Client: I want to understand the surface of hydrogenase maturation factor HypA, from Acidiferrobacter, that this 67-residue minibinder covers, and what each change to the binder does there. These are my two starting sequences.
Target, HypA: MHEMALCERLVAIIEGEAVSGSFRQVYSVSLEVGFLAGVEKDALQFGFQAVTRGTVAEGAVLRILPAAAQAECPLCGWQQTVSEPIRLCPVCDGPLSLSGGRELRIKEMEVE
Binder, starting design: RRVRVDEPISERDAVISEKRFKARMKAFEEIDRTTPLSPKEFRYLEEFVEQNPEAREYLDRMKRRRQ

Co-folded model of the target and the binder:
């Protein structure tokens, strides 16, 4: 399950920040996840709960923040910011080019 | 206080040692004892076992507990 590997990396980053920032407890972690990132949010929440046990982030709330994409039709020039999958241009039915929406980033934490 | 990180996450460098893997599987088992996994969560675990046969014994123990 690749969500578990992402959670392992996430916790490694959190632990590194705890050393440099000298905090001992994390209350929340904000994670930016694009709808094109190929990540199941429920699996991410499950993995986070498991991998944080015994760390400064145990019991912390994982806040999943959505990230949108830009859809552009190379045939007719239609473009829009989209937050869900779209394959075909609503104007000309041509295939869309999507950019962005693949973000997977830790943004911030609330700590003590 | 808030700490800004703003750093991408990649599974590319996720090297999971046998020790860390076992610790994670033990954590799943402990979570299931205190707050039983939902059917959906259990399905995630079953998928993980298919990809990582060494996790089989933990899944089997959890299944026996649920009988």
């Amino acid at each position: 399950m690749h969500e578990m590997a992402l959670c392992e990396r996430l916790v490694a980053i959190i632990e590194g920040e705890a050393v440099s920032g000298s905090f001992r407890q994390v209350y929340s972690v904000s994670l930016e996840v694009g709808f094109l990132a190929g990540v199941e949010k429920d699996a991410l929440q499950f993995g986070f709960q498991a991998v944080t046990r015994g760390t400064v982030a145990e019991g912390a709330v994982l806040r999943i923040l959505p990230a949108a994409a830009q859809a552009e039709c190379p045939l007719c020039g239609w473009q829009q910011t989209v937050s869900e999958p779209i394959r075909l241009c609503p104007v000309c039915d041509g295939p869309l080019s999507l950019s962005g929406g693949r973000e997977l980033r830790i943004k911030e934490m609330e700590v003590e | 206080r808030r700490v800004r990180v703003d750093e991408p996450i990649s599974e590319r460098d996720a090297v999971i040692s046998e020790k860390r893997f076992k610790a994670r599987m033990k954590a799943f088992e402990e979570i299931d004892r205190t707050t039983p996994l939902s059917p959906k969560e259990f399905r995630y675990l079953e998928e993980f076992v298919e990809q990582n046969p060494e996790a089989r014994e933990y899944l089997d123990r959890m299944k026996r507990r649920r009988q």

Consultant: The modelled site has two parts. One is helical and includes the target's M4, E8, F46 and A50. The other is a strand from L104 to V111, whose exposed backbone can pair with a strand of the binder. The target's M1, at the chain start, lies within reach too. Structures and binding changes alike are computed, not measured: a structure prediction model judges how good each variant's interface looks. For the starting design, it cannot place the binder with confidence.

Client: Would ordering E41Q with Q51E, both on the binder's second helix, give me a better binder than I have now?

Consultant: Yes, a better binder is predicted, and both mutations are carried forward. There are no reliable earlier contacts to compare. In the new model, Q41 rests against the target's F46, and the E51 side chain hydrogen-bonds to the backbone of M1. Perhaps an uncharged side chain suits the aromatic F46 better than a charged one, but the pair's gain can't be divided.

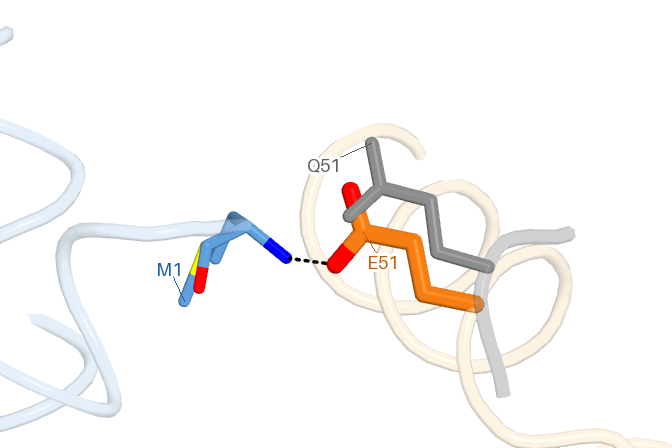
Q51E on the binder, with the old side chain in gray, the new one in orange and the target's M1 in blue. In every panel, a dashed line is a polar contact in that particular model; only those that persist from model to model count as bonds in the text.

Client: Next is F28L with I31Q, on the binder's first helix. Can that pair be regarded as beneficial for engagement of the target?

Consultant: No, it is predicted to be detrimental, so the best design so far stands. F28 lies against the target's M4, F46 and A50; L28 loses M4. I31 sits on Q49, A50 and R53, while Q31 hydrogen-bonds to Q49 and R53 instead. Nearby, the binder's E30 loses its salt bridge with R53. The likely reason is lost greasy contact, which the new hydrogen bonds don't repay.

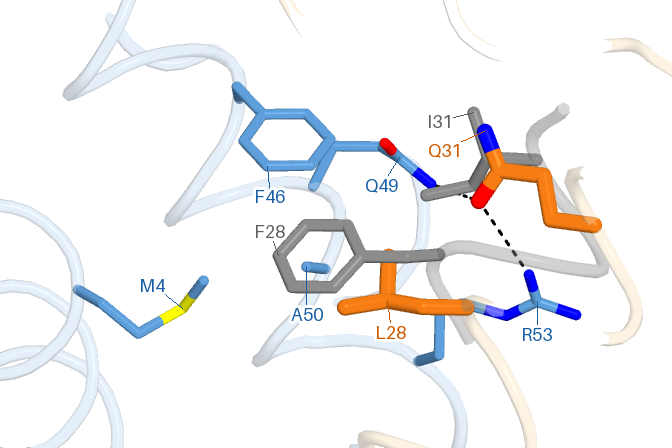
F28L and I31Q, with the target's M4, F46, Q49, A50 and R53.

Client: I'd welcome your opinion on whether D6N, on the binder's second strand, plus E11Q, in the loop after it, pushes affinity up or down.

Consultant: Neither direction, by the prediction, and neither mutation is kept. D6 forms salt bridges with the target's R105 and K107. N6 gives those up but hydrogen-bonds to K107, and its backbone bonds to the target strand persist. E11 has only slight contact with L6 and R9, whereas Q11 rests on L6 and L104. That added contact may offset the lost charge pairing.

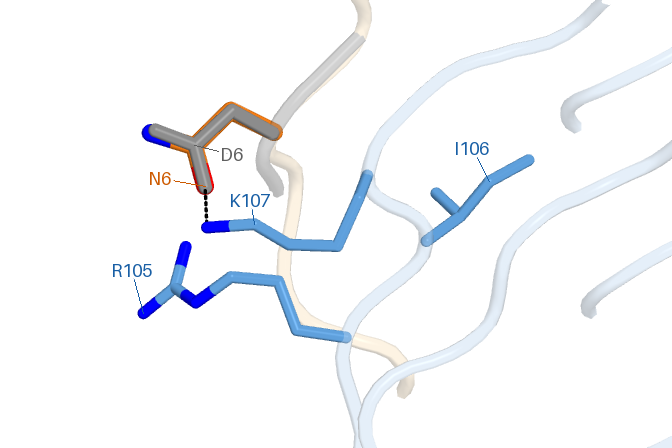
D6N beside the target's R105, I106 and K107.

Client: Up, down, or flat: binding after V3E, on the binder's first strand, and R12E, in the loop?

Consultant: Flat, as predicted, so the mutant is set aside. V3 lies against the target's F23, M109 and V111 and pairs with M109 through its backbone. E3 keeps the pairing and its contact with F23 and V111, but no longer covers M109. R12 loses a backbone hydrogen bond to R9 on becoming E12. The surviving backbone pairing may be why so little changes.

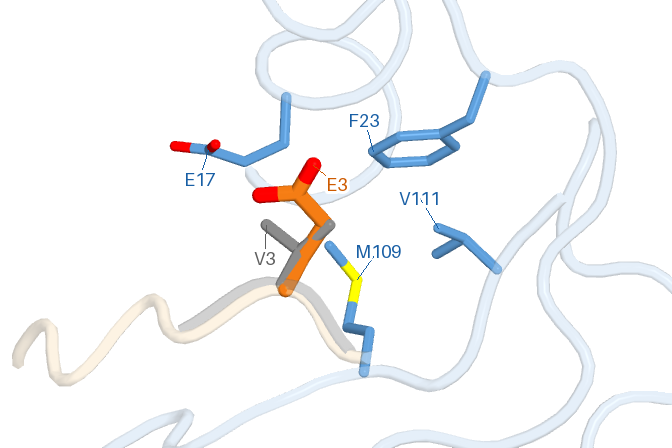
V3E near the target's E17, F23, M109 and V111.

Client: Does the I9E plus R24K variant show enhanced affinity over the running best? Position 9 is in a binder loop and 24 on its first helix.

Consultant: No, it is predicted to be greatly diminished; the model loses a reliable placement, and the best design so far is unchanged. I9 nestles among the target's R9, L10, L31 and I106, with backbone pairing to L104. R24 touches M4 and V51 and forms a salt bridge with the target's E8. A charged glutamate probably suits that mostly greasy pocket badly. R24K at least keeps its positive charge, but its share of the loss is unknown.

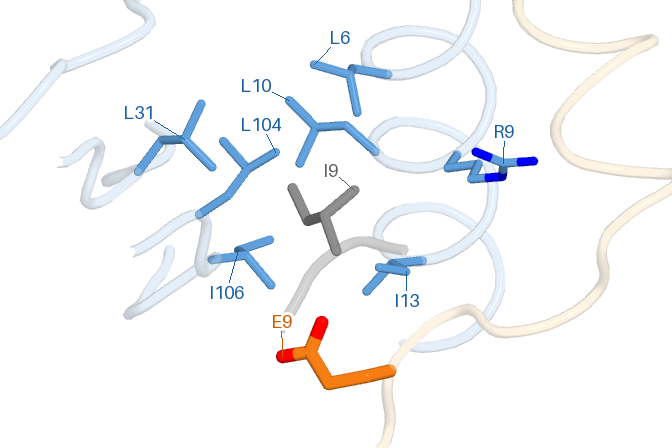
I9E laid onto the earlier design's pose, with the target's L6, R9, L10, I13, L31, L104 and I106.

Client: Would ordering F28L with E30D, both on the first helix, give me a better binder than I have now?

Consultant: No, a worse binder is predicted, and neither mutation is adopted. L28 again loses the target's M4 while keeping F46 and A50. E30 forms a salt bridge with R53, which the shorter D30 no longer makes. The binder's A27 also comes away from A50. Smaller side chains at both positions probably leave the helix less well anchored.

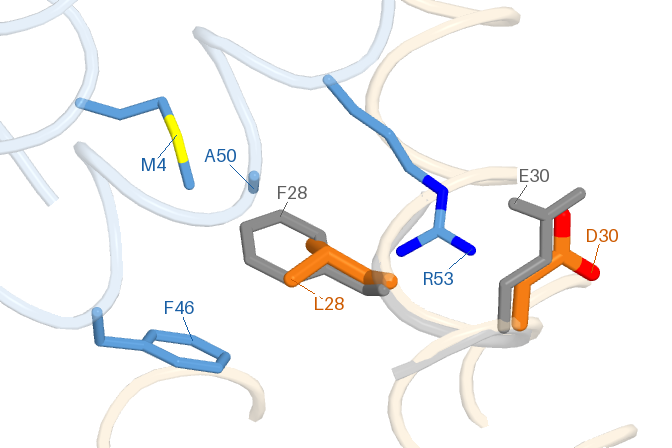
F28L and E30D, with the target's M4, F46, A50 and R53.

Client: Can P8E, at the binder's second strand, together with I9V be regarded as beneficial for engagement of the target?

Consultant: No, the pair is predicted to be inconsequential, and it isn't carried forward. P8 has little contact with the target's L104 and R105, and the binder's E8 has little more, adding a light touch on I13. V9 gives up L31 but reaches L6, L104 and R105, and it keeps the backbone pairing with L104. Valine, like isoleucine, is greasy, which probably explains why position 9 accepts it.

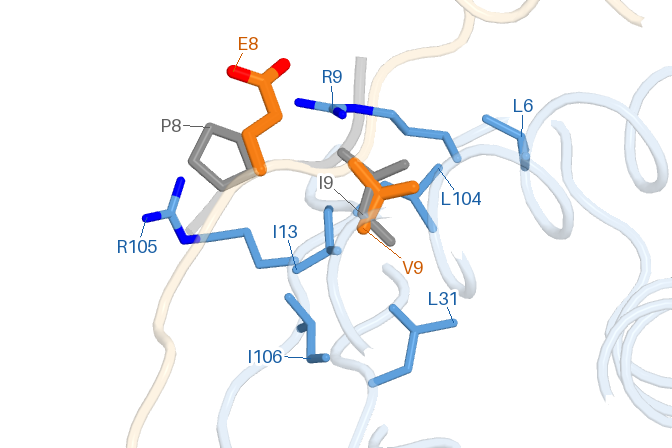
P8E and I9V, with the target's L6, R9, I13, L31, L104, R105 and I106.

Client: I'd welcome your opinion on whether K40N plus E51F, both on the second helix, pushes the affinity of the binder up or down.

Consultant: Down, and by a large margin in the prediction; the binder can no longer be placed reliably, so the best design so far stays. K40 forms a salt bridge with the target's D42, and the E51 side chain hydrogen-bonds to the backbone of M1. Asparagine has no charge to offer D42, and phenylalanine cannot make a side-chain hydrogen bond. Either loss could matter, and the pair doesn't say which does.

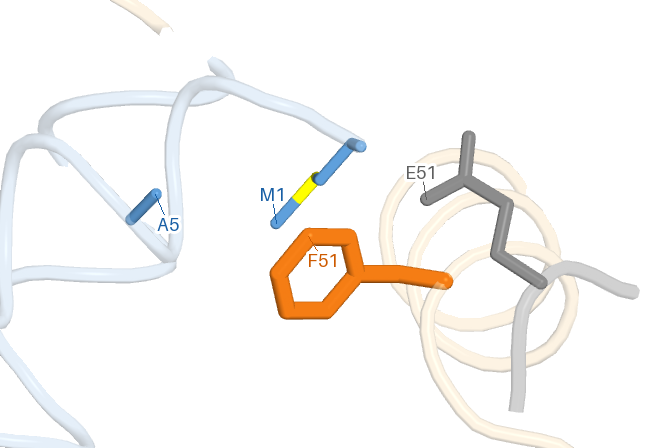
E51F laid onto the earlier design's pose, with the target's M1 and A5.

Client: Up, down, or flat: binding after E11D, in the loop, and Y44F, on the second helix?

Consultant: Down, according to the prediction, and neither mutation is kept. D11 actually gains, with a hydrogen bond to the target's H2 and contact with A5 and L6. Y44 lies against M1, D42, A43 and F46 and hydrogen-bonds to E40. F44 loses that bond and D42, though it picks up M4. The missing hydroxyl is a plausible reason, but the two mutations aren't tested apart.

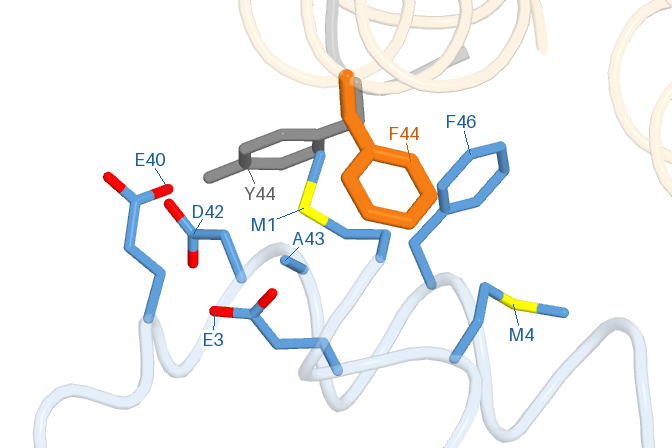
Y44F, with the target's M1, E3, M4, E40, D42, A43 and F46.

Client: Does the E7D plus F28V variant show enhanced affinity over the running best? Position 7 is on the second strand.

Consultant: No, it is predicted to be diminished, so it is dropped. D7 behaves much as E7 does, pairing through its backbone with the target's I106 and sitting near the like-charged E17. V28 keeps only F46, where F28 also covers M4 and A50. The smaller side chain at 28 is the likelier weakness, as it was with leucine, though each test there includes a second mutation.

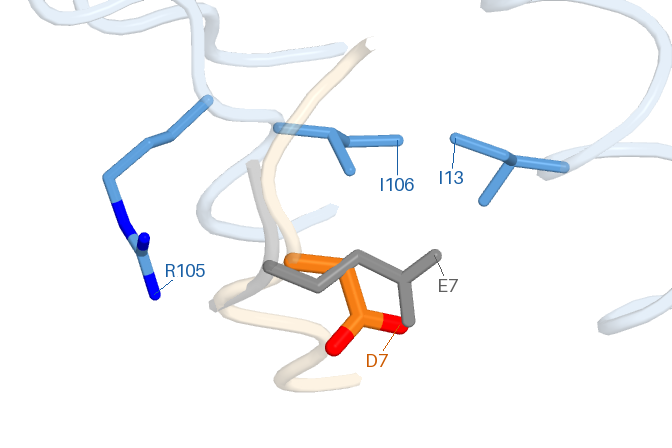
E7D near the target's I13, R105 and I106.

Client: Would ordering V3F with K40Y give me a better binder than I have now?

Consultant: No, a far worse binder is predicted, with no dependable placement, and the best design so far remains. V3 contacts the target's F23, M109 and V111, and K40 pairs with D42. Tyrosine lacks the positive charge that K40 brings to D42, a likely part of the loss. Whether the bulk of F3 also hurts can't be separated out.

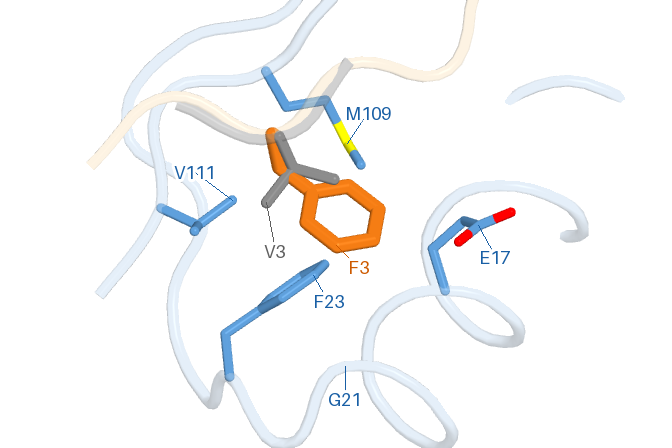
V3F, with the target's E17, G21, F23, M109 and V111.

Client: Can P8E, this time with R20L on the first helix, be regarded as beneficial for engagement of the target?

Consultant: Yes, it is predicted to be beneficial, and both mutations join the best design so far. The binder's E8 again has only light contact, with I13, L104 and R105. R20 forms a salt bridge with the target's E8; L20 merely lies against that residue. Elsewhere, the binder's E7 reaches I13 and its I9 reaches L104, while A27 loses R53. Giving up a salt bridge doesn't explain a gain, so the cause stays open.

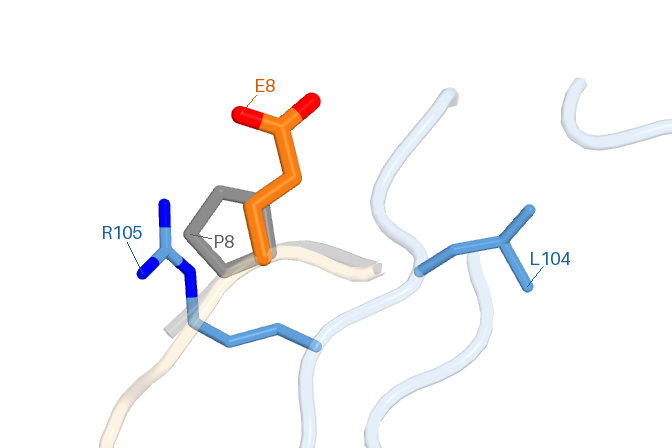
P8E beside the target's L104 and R105.

Client: I'd welcome your opinion on whether D6E plus E11H pushes the affinity of the binder up or down.

Consultant: Neither direction, it seems from the prediction, and the mutant isn't adopted. E6 keeps the salt bridge with the target's K107 and the backbone pairing with I106 and K107, but loses its bonds to R105. At position 11, contact moves from L6 to A37 and L104. Keeping the negative charge at 6 probably helps preserve the interface.

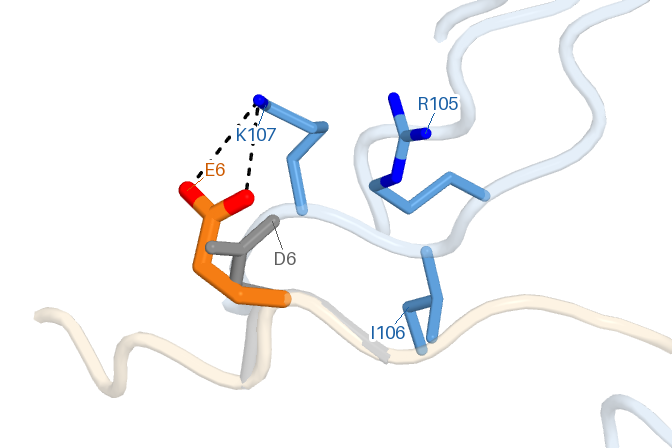
D6E, with the target's R105, I106 and K107.

Client: Up, down, or flat: binding after D13G and A14V, neighbours in the binder's loop?

Consultant: Up, the model predicts, and both mutations are carried forward. D13 has no steady contact, and G13 only grazes the target's R9. A14 rests on A5, while the larger V14 covers both A5 and R9. E11 also gains H2, and I9 trades L10 for L31. The extra greasy surface of valine may contribute, but D13G could matter as well.

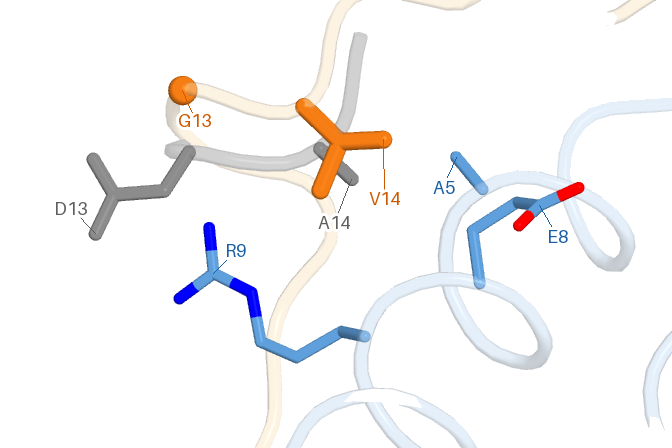
D13G and A14V, with the target's A5, E8 and R9.

Client: Does the E7Q plus I31Y variant show enhanced affinity over the running best?

Consultant: No, it is predicted to be strongly diminished; the binder's placement becomes unreliable, and nothing is carried forward. E7 touches the target's I13 and pairs with I106 through its backbone, while I31 lies on Q49, A50 and R53. Tyrosine may be too bulky for the spot I31 fills. The contacts don't show what E7Q contributes.

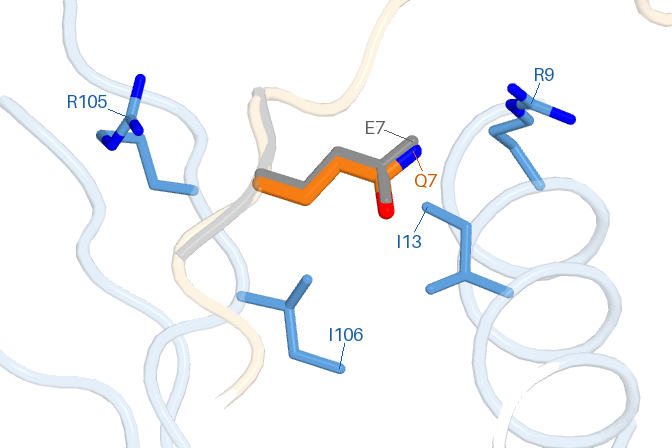
E7Q, with the target's R9, I13, R105 and I106.

Client: Would ordering R2N, on the first strand, with Q41I, on the second helix, give me a better binder than I have now?

Consultant: No, a far worse binder is predicted, and both mutations are rejected. Yet the direct contacts hardly change: position 2 still only skims the target's E108, M109 and E110, and position 41 still lies on F46. Farther off, I16 loses M4 and Y44 loses M1. Removing a positive charge near E108 and E110 may hurt, but the contacts don't account for so large a drop.

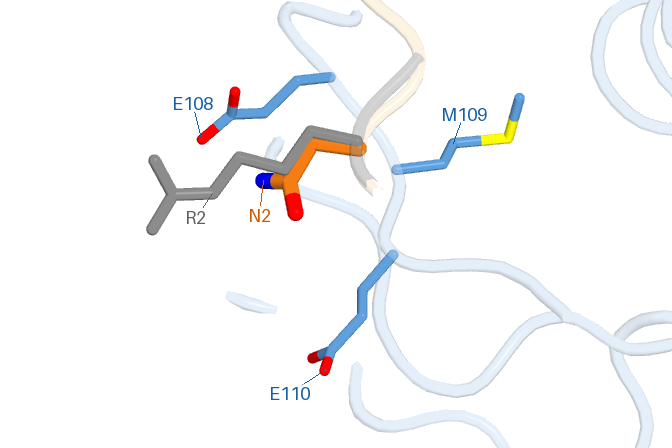
R2N near the target's E108, M109 and E110.

Client: So which design finishes as the best?

Consultant: The one carrying E41Q, Q51E, P8E, R20L, D13G and A14V. It is predicted to be far better than the start, with a confidently modelled interface.
Final design: RRVRVDEEISERGVVISEKLFKARMKAFEEIDRTTPLSPKQFRYLEEFVEENPEAREYLDRMKRRRQ

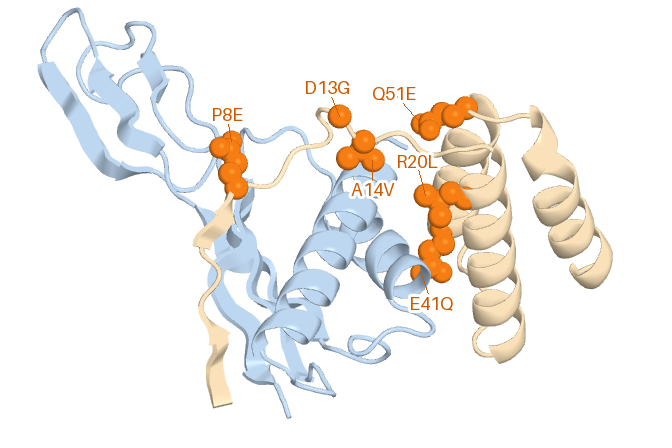
The whole final complex, with the target in pale blue, the binder in pale orange and the side chains that differ from the start as orange spheres.

Client: What does this target want from a binder?

Consultant: The predictions favor a strand that pairs with the target's backbone from L104 to V111, plus helices that cover M4, F46 and A50. At 9, keep a greasy residue: valine is tolerated, while glutamate appears in a collapse. At 28, keep phenylalanine, since every pair with leucine or valine there loses. Isoleucine is the safer choice at 31, where glutamine and tyrosine both appear in losing pairs.

Charge should match its partner. Lysine at 40 faces D42, and both pairs that replace it fail badly. Arginine at 24 and glutamate at 30 form salt bridges with the target's E8 and R53, though their replacements were never tested alone. At 6, aspartate, asparagine and glutamate all seem workable. Tyrosine at 44, glutamine at 41 and glutamate at 51 are worth keeping, with the same caution about paired mutations.

Position 11 looks forgiving, and position 3 accepts glutamate, though phenylalanine there comes with a collapse. Avoid charge in the greasy pocket around 9, shrinking 28, and removing the charge at 40. Whether any of these designs really binds remains unknown.